# Changing a minibinder against a hymenopteran cytochrome P450

The target was a cytochrome P450 from Hymenoptera: MSFGIQDYIFLKELVRNEVSAVIDANGGKLTMAALNDMPYLERCLKESLRLYPSVPLISRVLSEDVKIQSYLLPNGTVLHINIVDIHRDPNFWSNPNEFDPDRFLPEKIQKRHPYSYLPFSAGPRNCIGQRFAMLELKTIVASLVYNFYLEPVDYIRDLRMMTDIITRVTRPIRTRFVPINRAT

The starting minibinder: MSEEEKKEIKKKAEEHYERFMKALDRLLEKLQKNGGKDGYVEVFLKYLKELQELSAEFYEEFL

Computed backbone of the complex, before any changes:
């Protein structure tokens, strides 16, 4: 697994600039309307969930014959799907280990196989829940980057750490949250 | 799904989001008070876990 520190630092500042501009334009308030006007943050979060999906493995029983890459899987097969591997499959994702939010620009989404991206596990069970999961993730990240400078003890991984926190952390978090002093 | 079912799901989602925002406000308040101090990682993880548990309860209702 690789995740470039230079990418995190640069993306963190781009995210902070977008979040600050949108919140400031809404009178300093993080409203639902403001959250819907943060497309760069959303693309960064989608890319983070591609690399670090919330559920790494799921099981499905196929209701029809399905081709996945080079395999034909007959109807009735119990399929154990490694979402981490699907999200890093070079047949679906060029340079799959690189963090690139531009993968989620609208014109690139149209070209992509719909099952290549399963950030909250597959299924029609709860598309409303998936939208609220993304909303909650945006809310947390926007609130933190708007109110704090994030000073990791290890500078390398603060945006990854924020998505790791939300998706279940397996190691200690080493980040200081230094309040931002905002006039007015 | 009926229009009544959609309306009830939307109402529950809005109620969940209000509870989520209140829990997030507590997290932000604690970080403002503790942001540069030793041990704030444990405080942050404690309140973040509250947020995660609240969301998990909501998602279980919509299985």
């Amino acid at each position: 697994m690789s995740f470039g520190i230079q990418d995190y630092i640069f993306l963190k500042e781009l995210v902070r600039n977008e979040v600050s501009a949108v919140i400031d334009a809404n009178g300093g308030k993080l409203t639902m309307a403001a959250l819907n006007d943060m497309p760069y943050l959303e693309r960064c979060l989608k890319e983070s969930l591609r690399l670090y999906p919330s559920v790494p493995l799921i099981s499905r029983v196929l209701s029809e014959d399905v081709k996945i890459q080079s395999y034909l899987l007959p109807n009735g097969t119990v399929l154990h799907i490694n979402i981490v591997d699907i999200h890093r499959d070079p047949n679906f994702w060029s340079n799959p280990n690189e963090f690139d939010p531009d993968r989620f620009l609208p014109e690139k989404i149209q070209k992509r196989h719909p099952y290549s991206y399963l950030p909250f596990s597959a299924g029609p069970r709860n598309c409303i829940g998936q939208r609220f999961a993304m909303l909650e993730l945006k809310t947390i990240v926007a609130s933190l980057v708007y109110n704090f400078y994030l000073e990791p003890v290890d500078y390398i991984r603060d945006l990854r750490m924020m998505t790791d926190i939300i998706t279940r952390v397996t190691r200690p978090i080493r980040t200081r949250f230094v309040p931002i002093n905002r006039a007015t | 799904m009926s229009e009544e079912e959609k309306k009830e799901i939307k109402k529950k989602a809005e109620e969940h989001y209000e509870r989520f925002m209140k829990a997030l406000d507590r997290l932000l308040e604690k970080l403002q008070k503790n942001g540069g101090k030793d041990g704030y990682v444990e405080v942050f993880l404690k309140y973040l876990k509250e947020l995660q548990e609240l969301s998990a309860e909501f998602y279980e209702e919509f299985l």

All structures and binding outcomes here were predicted, and none was checked by experiment.

## 1. H16W

The binder bearing H16W was predicted to stick to the target better than the starting design. In the binder's first helix, H16 had hydrogen bonded to target E136. The larger tryptophan lay against target F132, L135 and E136, and covering that partly hydrophobic patch probably outweighed the lost bond. Binder M1 also reached target I128. This mutant became the template, the design on which further changes were made.

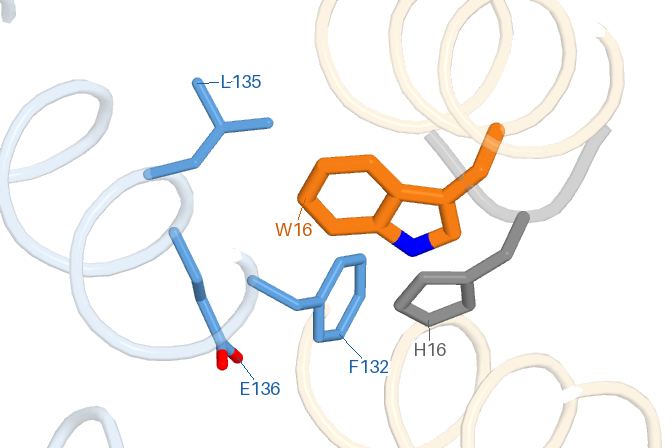
H16W beside target F132, L135 and E136, with the old side chain in gray, the new one in orange and target residues in blue. These views use one predicted model apiece and draw its polar contacts as dashes; the text goes by what most predictions agree on, which may be fewer bonds.

## 2. W16F

The W16F mutant's predicted affinity was far lower than the template's. Phenylalanine only grazed target E136 and lost the tryptophan's hold on target F132 and L135. An aromatic ring alone was apparently insufficient without the reach of the indole.

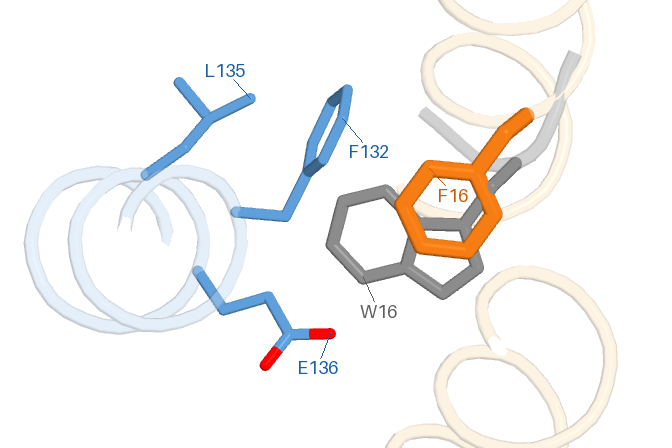
W16F beside target F132, L135 and E136.

## 3. W16K

W16K gave a large loss in predicted affinity. Lysine might have paired with target E136, but it found no lasting partner, and the binder shifted on the target. This again suggested a need for a broad, flat side chain, and W16 stayed.

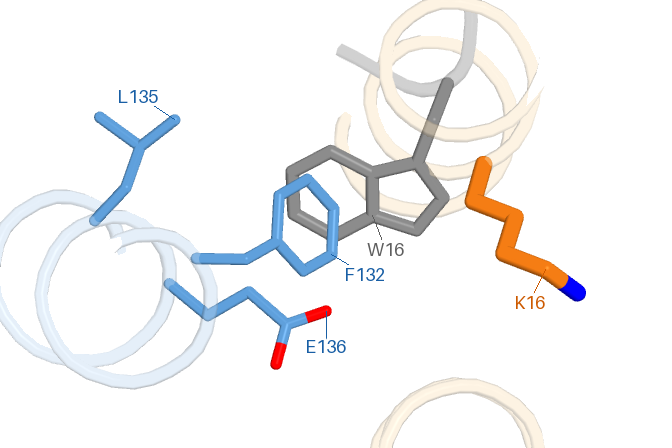
W16K beside target F132, L135 and E136.

## 4. Y40Q

Swapping in Y40Q made for a stronger predicted binder. In the second helix, the template's tyrosine had only brushed target F177. Glutamine rested against that strand residue and hydrogen bonded to its backbone, plausibly anchoring this end of the helix. Binder L45 also picked up target I173. Y40Q joined the template.

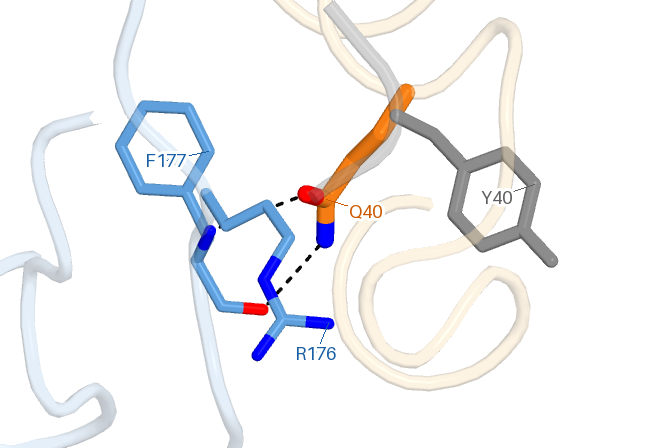
Y40Q beside target R176 and F177.

## 5. S55N

The binder carrying S55N was expected to hold the target less well than the template. In the second helix, serine had touched target F132 while hydrogen bonding to target E136. Asparagine kept a bond to E136 but left F132, and binder M1 and I9 came away from target I128. The extra bulk may have disturbed a close fit.

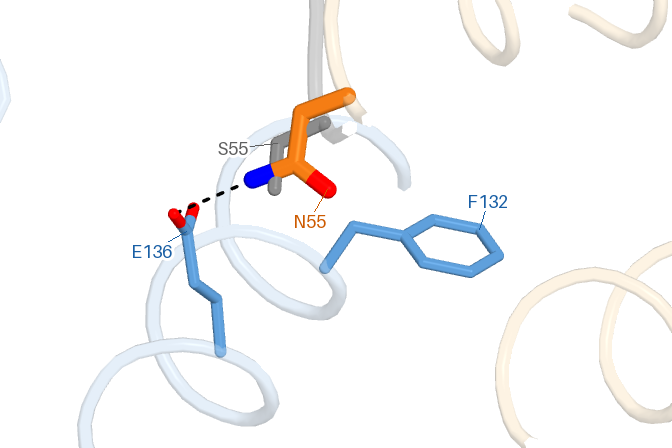
S55N beside target F132 and E136.

## 6. L45F

With L45F, computed affinity seemed about the same as the template's. Leucine in the second helix had contacted target V169 and I173, whereas phenylalanine met only I173. The bigger hydrophobe offered no evident advantage, and L45 remained.

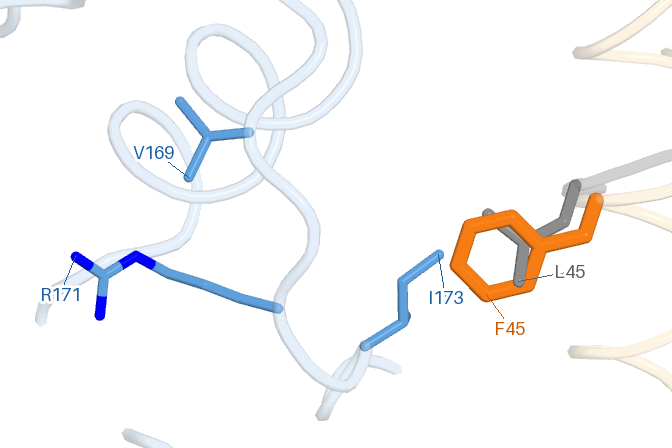
L45F beside target V169, R171 and I173.

## 7. Q40R

Q40R led to a drop in predicted affinity. Arginine preserved the backbone hydrogen bond to target F177 and extended to target P179, so the local contacts did not explain the drop. Farther away, binder I9 lost target I128 while binder L63 gained target F132. The template kept Q40.

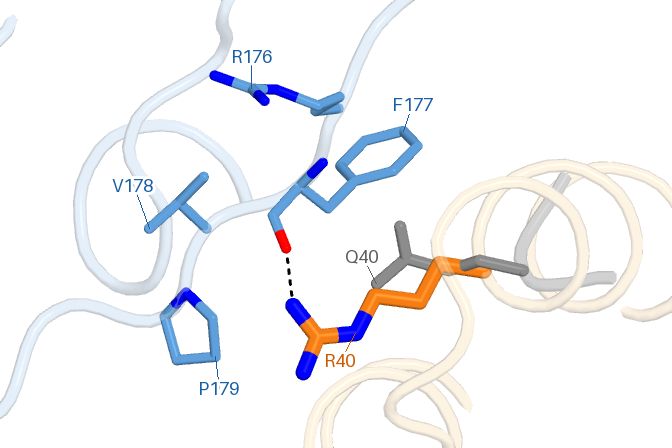
Q40R beside target R176, F177, V178 and P179.

## 8. L24K

With L24K swapped in, the binder ended up weaker in the prediction. Lysine in the first helix met target T139 and S143, just as leucine had, but placing a charge against that helix probably carried a desolvation cost. Binder W16 also lost target L135, and binder M1 and I9 lost target I128. New backbone hydrogen bonds elsewhere apparently did not compensate.

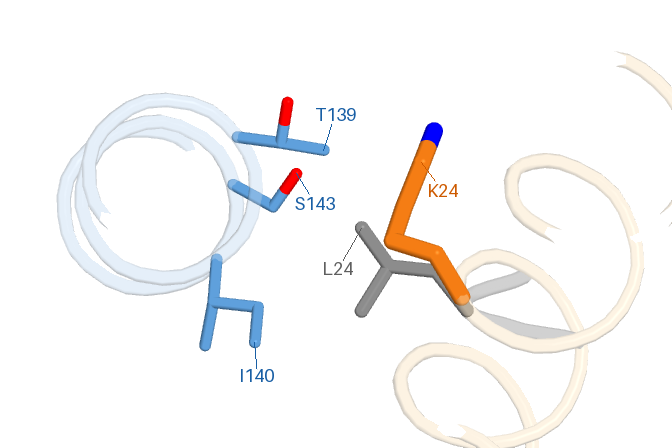
L24K beside target T139, I140 and S143.

## 9. L48M+Y59R

The binder bearing L48M+Y59R was modelled as gripping the target better than the template. Both changes lay in the second helix. Methionine contacted target I165 as leucine had, while arginine kept the tyrosine's contact with target F132 and added a salt bridge to target E136. Binder L63 also reached target F132. The charge pair was a plausible source of the gain, but neither change was tested alone. Both entered the template.

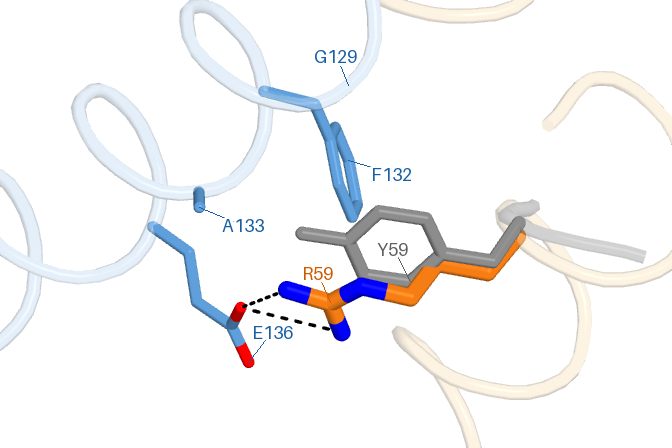
Y59R beside target G129, F132, A133 and E136.

## 10. L28A

Predicted affinity for the L28A mutant fell far below the template's. Leucine in the first helix had leaned on target S143, whereas alanine touched target F148 instead, and binder M1 lost target I128. Trimming the side chain to a methyl group likely left the interface underfilled.

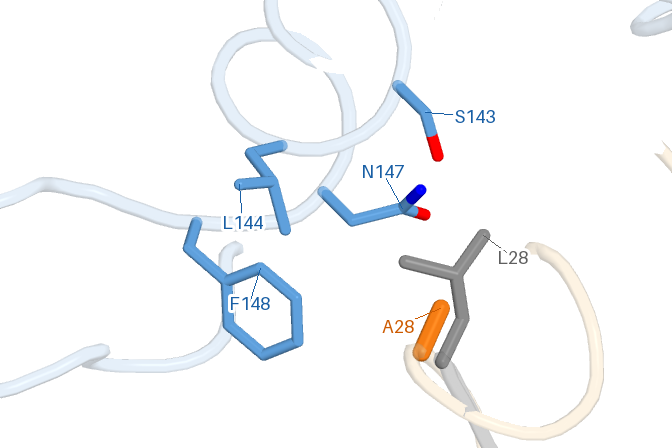
L28A beside target S143, L144, N147 and F148.

## 11. E3P+Q32T

E3P+Q32T came out roughly level with the template in predicted affinity. Binder position 3, near the start of the first helix, had no persistent target contact as either residue. At the other end of that helix, threonine traded glutamine's hydrogen bond to target N147 and contact with target F148 for contact with target P179. Neither change was kept.

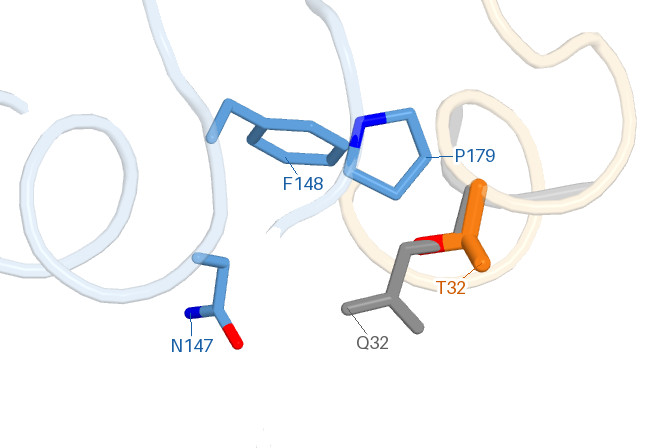
Q32T beside target N147, F148 and P179.

## 12. L45R+S55N

Introducing L45R+S55N left a weaker predicted binder. In this template L45 no longer had a regular target partner, and arginine found none either. N55 again bonded to target E136 while giving up target F132. Since S55N alone had hurt the earlier template, it was the likelier cause.

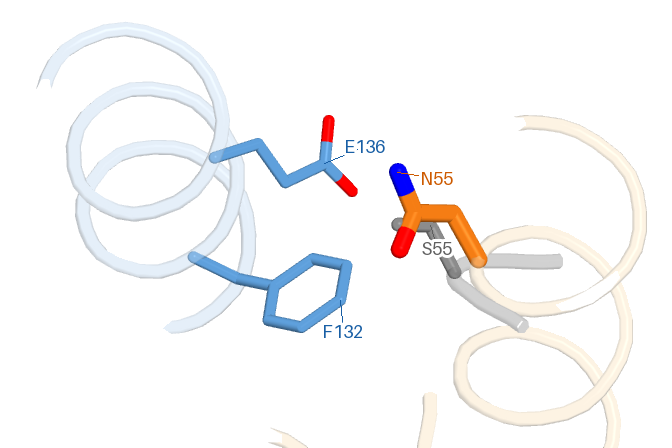
S55N, from the L45R+S55N mutant, beside target F132 and E136.

## 13. Q32F

The binder with Q32F was predicted to stick about as well as the template. Phenylalanine lay across target N147, F148 and P179, and this wider packing may have offset the lost hydrogen bond to N147. The position appeared to accept quite different side chains, and Q32 stayed.

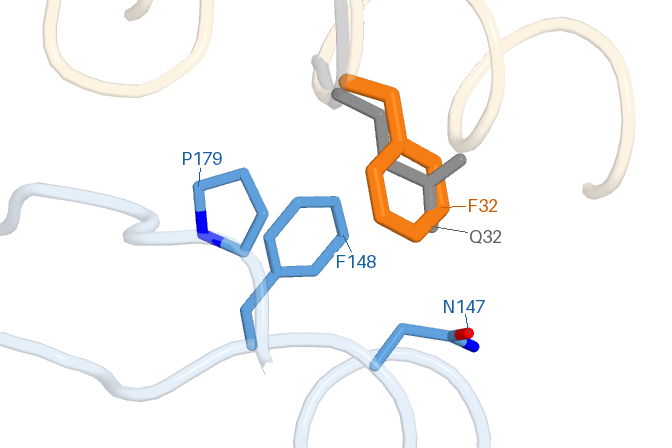
Q32F beside target N147, F148 and P179.

## 14. S55D

The S55D mutant's computed affinity was lower than the template's. Aspartate put a negative charge next to target E136, losing both the serine's hydrogen bond and its contact with target F132. Repulsion probably contributed, although the result with neutral asparagine suggested that size mattered too.

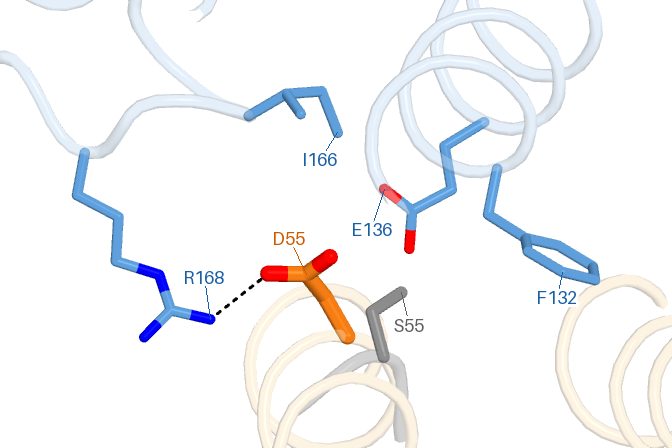
S55D beside target F132, E136, I166 and R168.

## 15. K37V

K37V brought no real shift in predicted affinity. Lysine in the loop between the binder's helices had made no stable target contact, while valine reached target V153 and R176. The backbone of binder G35 also bonded to target R176, but binder V41 lost target I173. The added contacts yielded no apparent net benefit, and K37 remained.

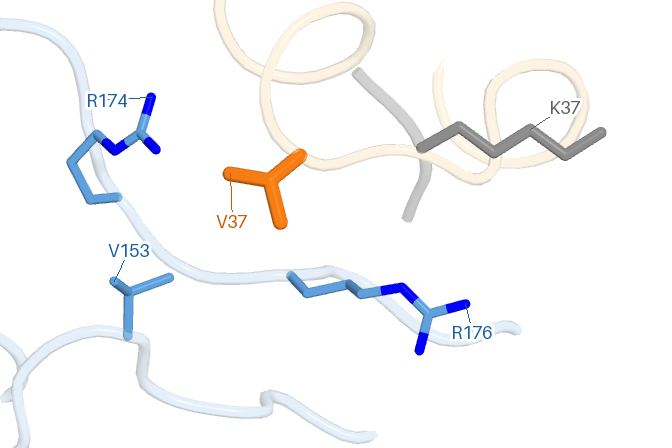
K37V beside target V153, R174 and R176, with the old binder overlaid on the new pose.

## 16. L45R

Swapping in L45R alone gave a design expected to bind much like the template. Arginine skimmed target V169, T170 and P172, where leucine had held no firm contact. This tolerance strengthened the case against S55N in mutant 12. The change was not carried forward.

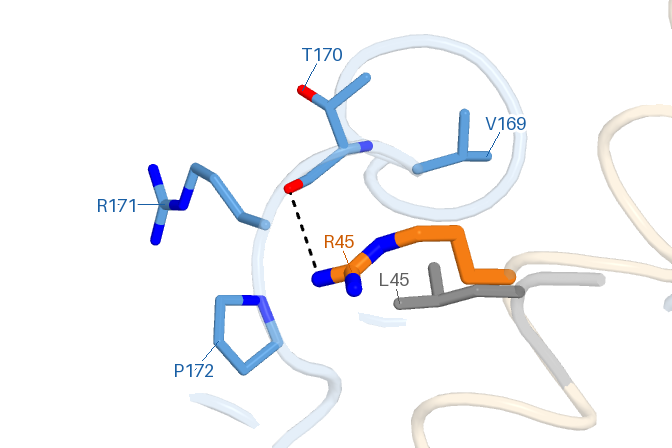
L45R beside target V169, T170, R171 and P172.

## 17. E14L

The binder bearing E14L was predicted to hold the target far less well than the template. Leucine in the first helix kept the glutamate's contact with target M32 and added target F132. However, binder W16 lost target F132 and L135, which now met binder A13 and Y17, respectively. The new hydrophobe may have rearranged this patch at the tryptophan's expense.

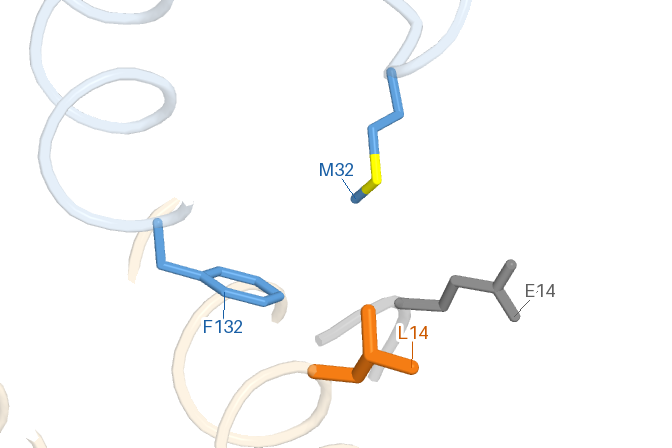
E14L beside target M32 and F132.

## 18. E14L+S55L

For E14L+S55L, modelled affinity was far below the template's. The binder could not be placed reliably, so no new contacts could be read. Leucine could not have made the hydrogen bond from binder S55 to target E136, but E14L alone had already been very damaging, leaving the share due to S55L unknown.

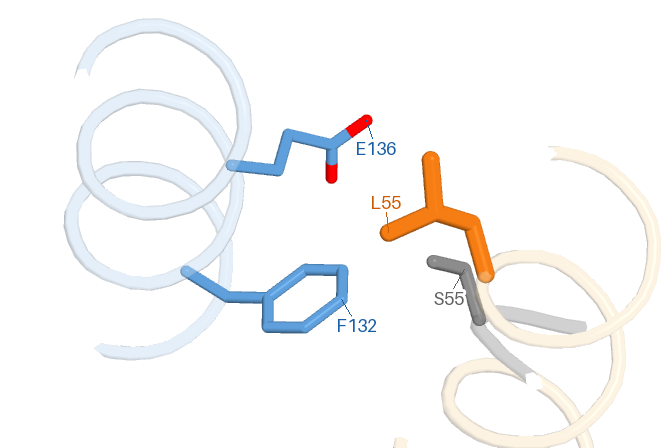
S55L beside target F132 and E136.

## The final design

The best design was mutant 9, carrying H16W+Y40Q+L48M+Y59R: MSEEEKKEIKKKAEEWYERFMKALDRLLEKLQKNGGKDGQVEVFLKYMKELQELSAEFREEFL

It was predicted to bind far better than the starting design, with a confidently modelled interface.

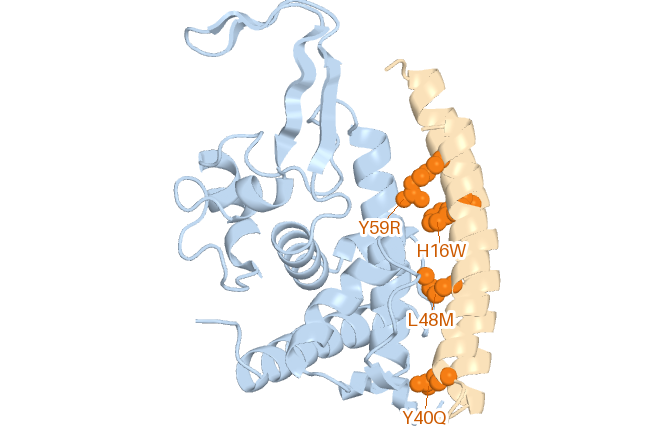
The final complex, with the target in pale blue, the binder in pale orange and side chains that differ from the start as orange spheres.

## What this target wanted

Around target F132, L135 and E136, the predictions favored a broad tryptophan at binder position 16 and a small, hydrogen-bonding serine at 55. They also favored binder R59, paired with target E136, together with binder M48 against target I165.

Along target T139 to S143, they preferred leucine at binder positions 24 and 28. At target F177, glutamine at binder position 40 did better than tyrosine or arginine. Binder Y17, F20, L31 and F44 supplied further aromatic and hydrophobic packing, but were never varied. Binder positions 3, 32, 37 and 45 tolerated the replacements tried.

On the binder, the predictions argued against replacing W16 with phenylalanine or lysine, enlarging S55 or making it acidic, putting lysine at 24, shortening L28, or placing leucine at 14, where it appeared to compete with the tryptophan.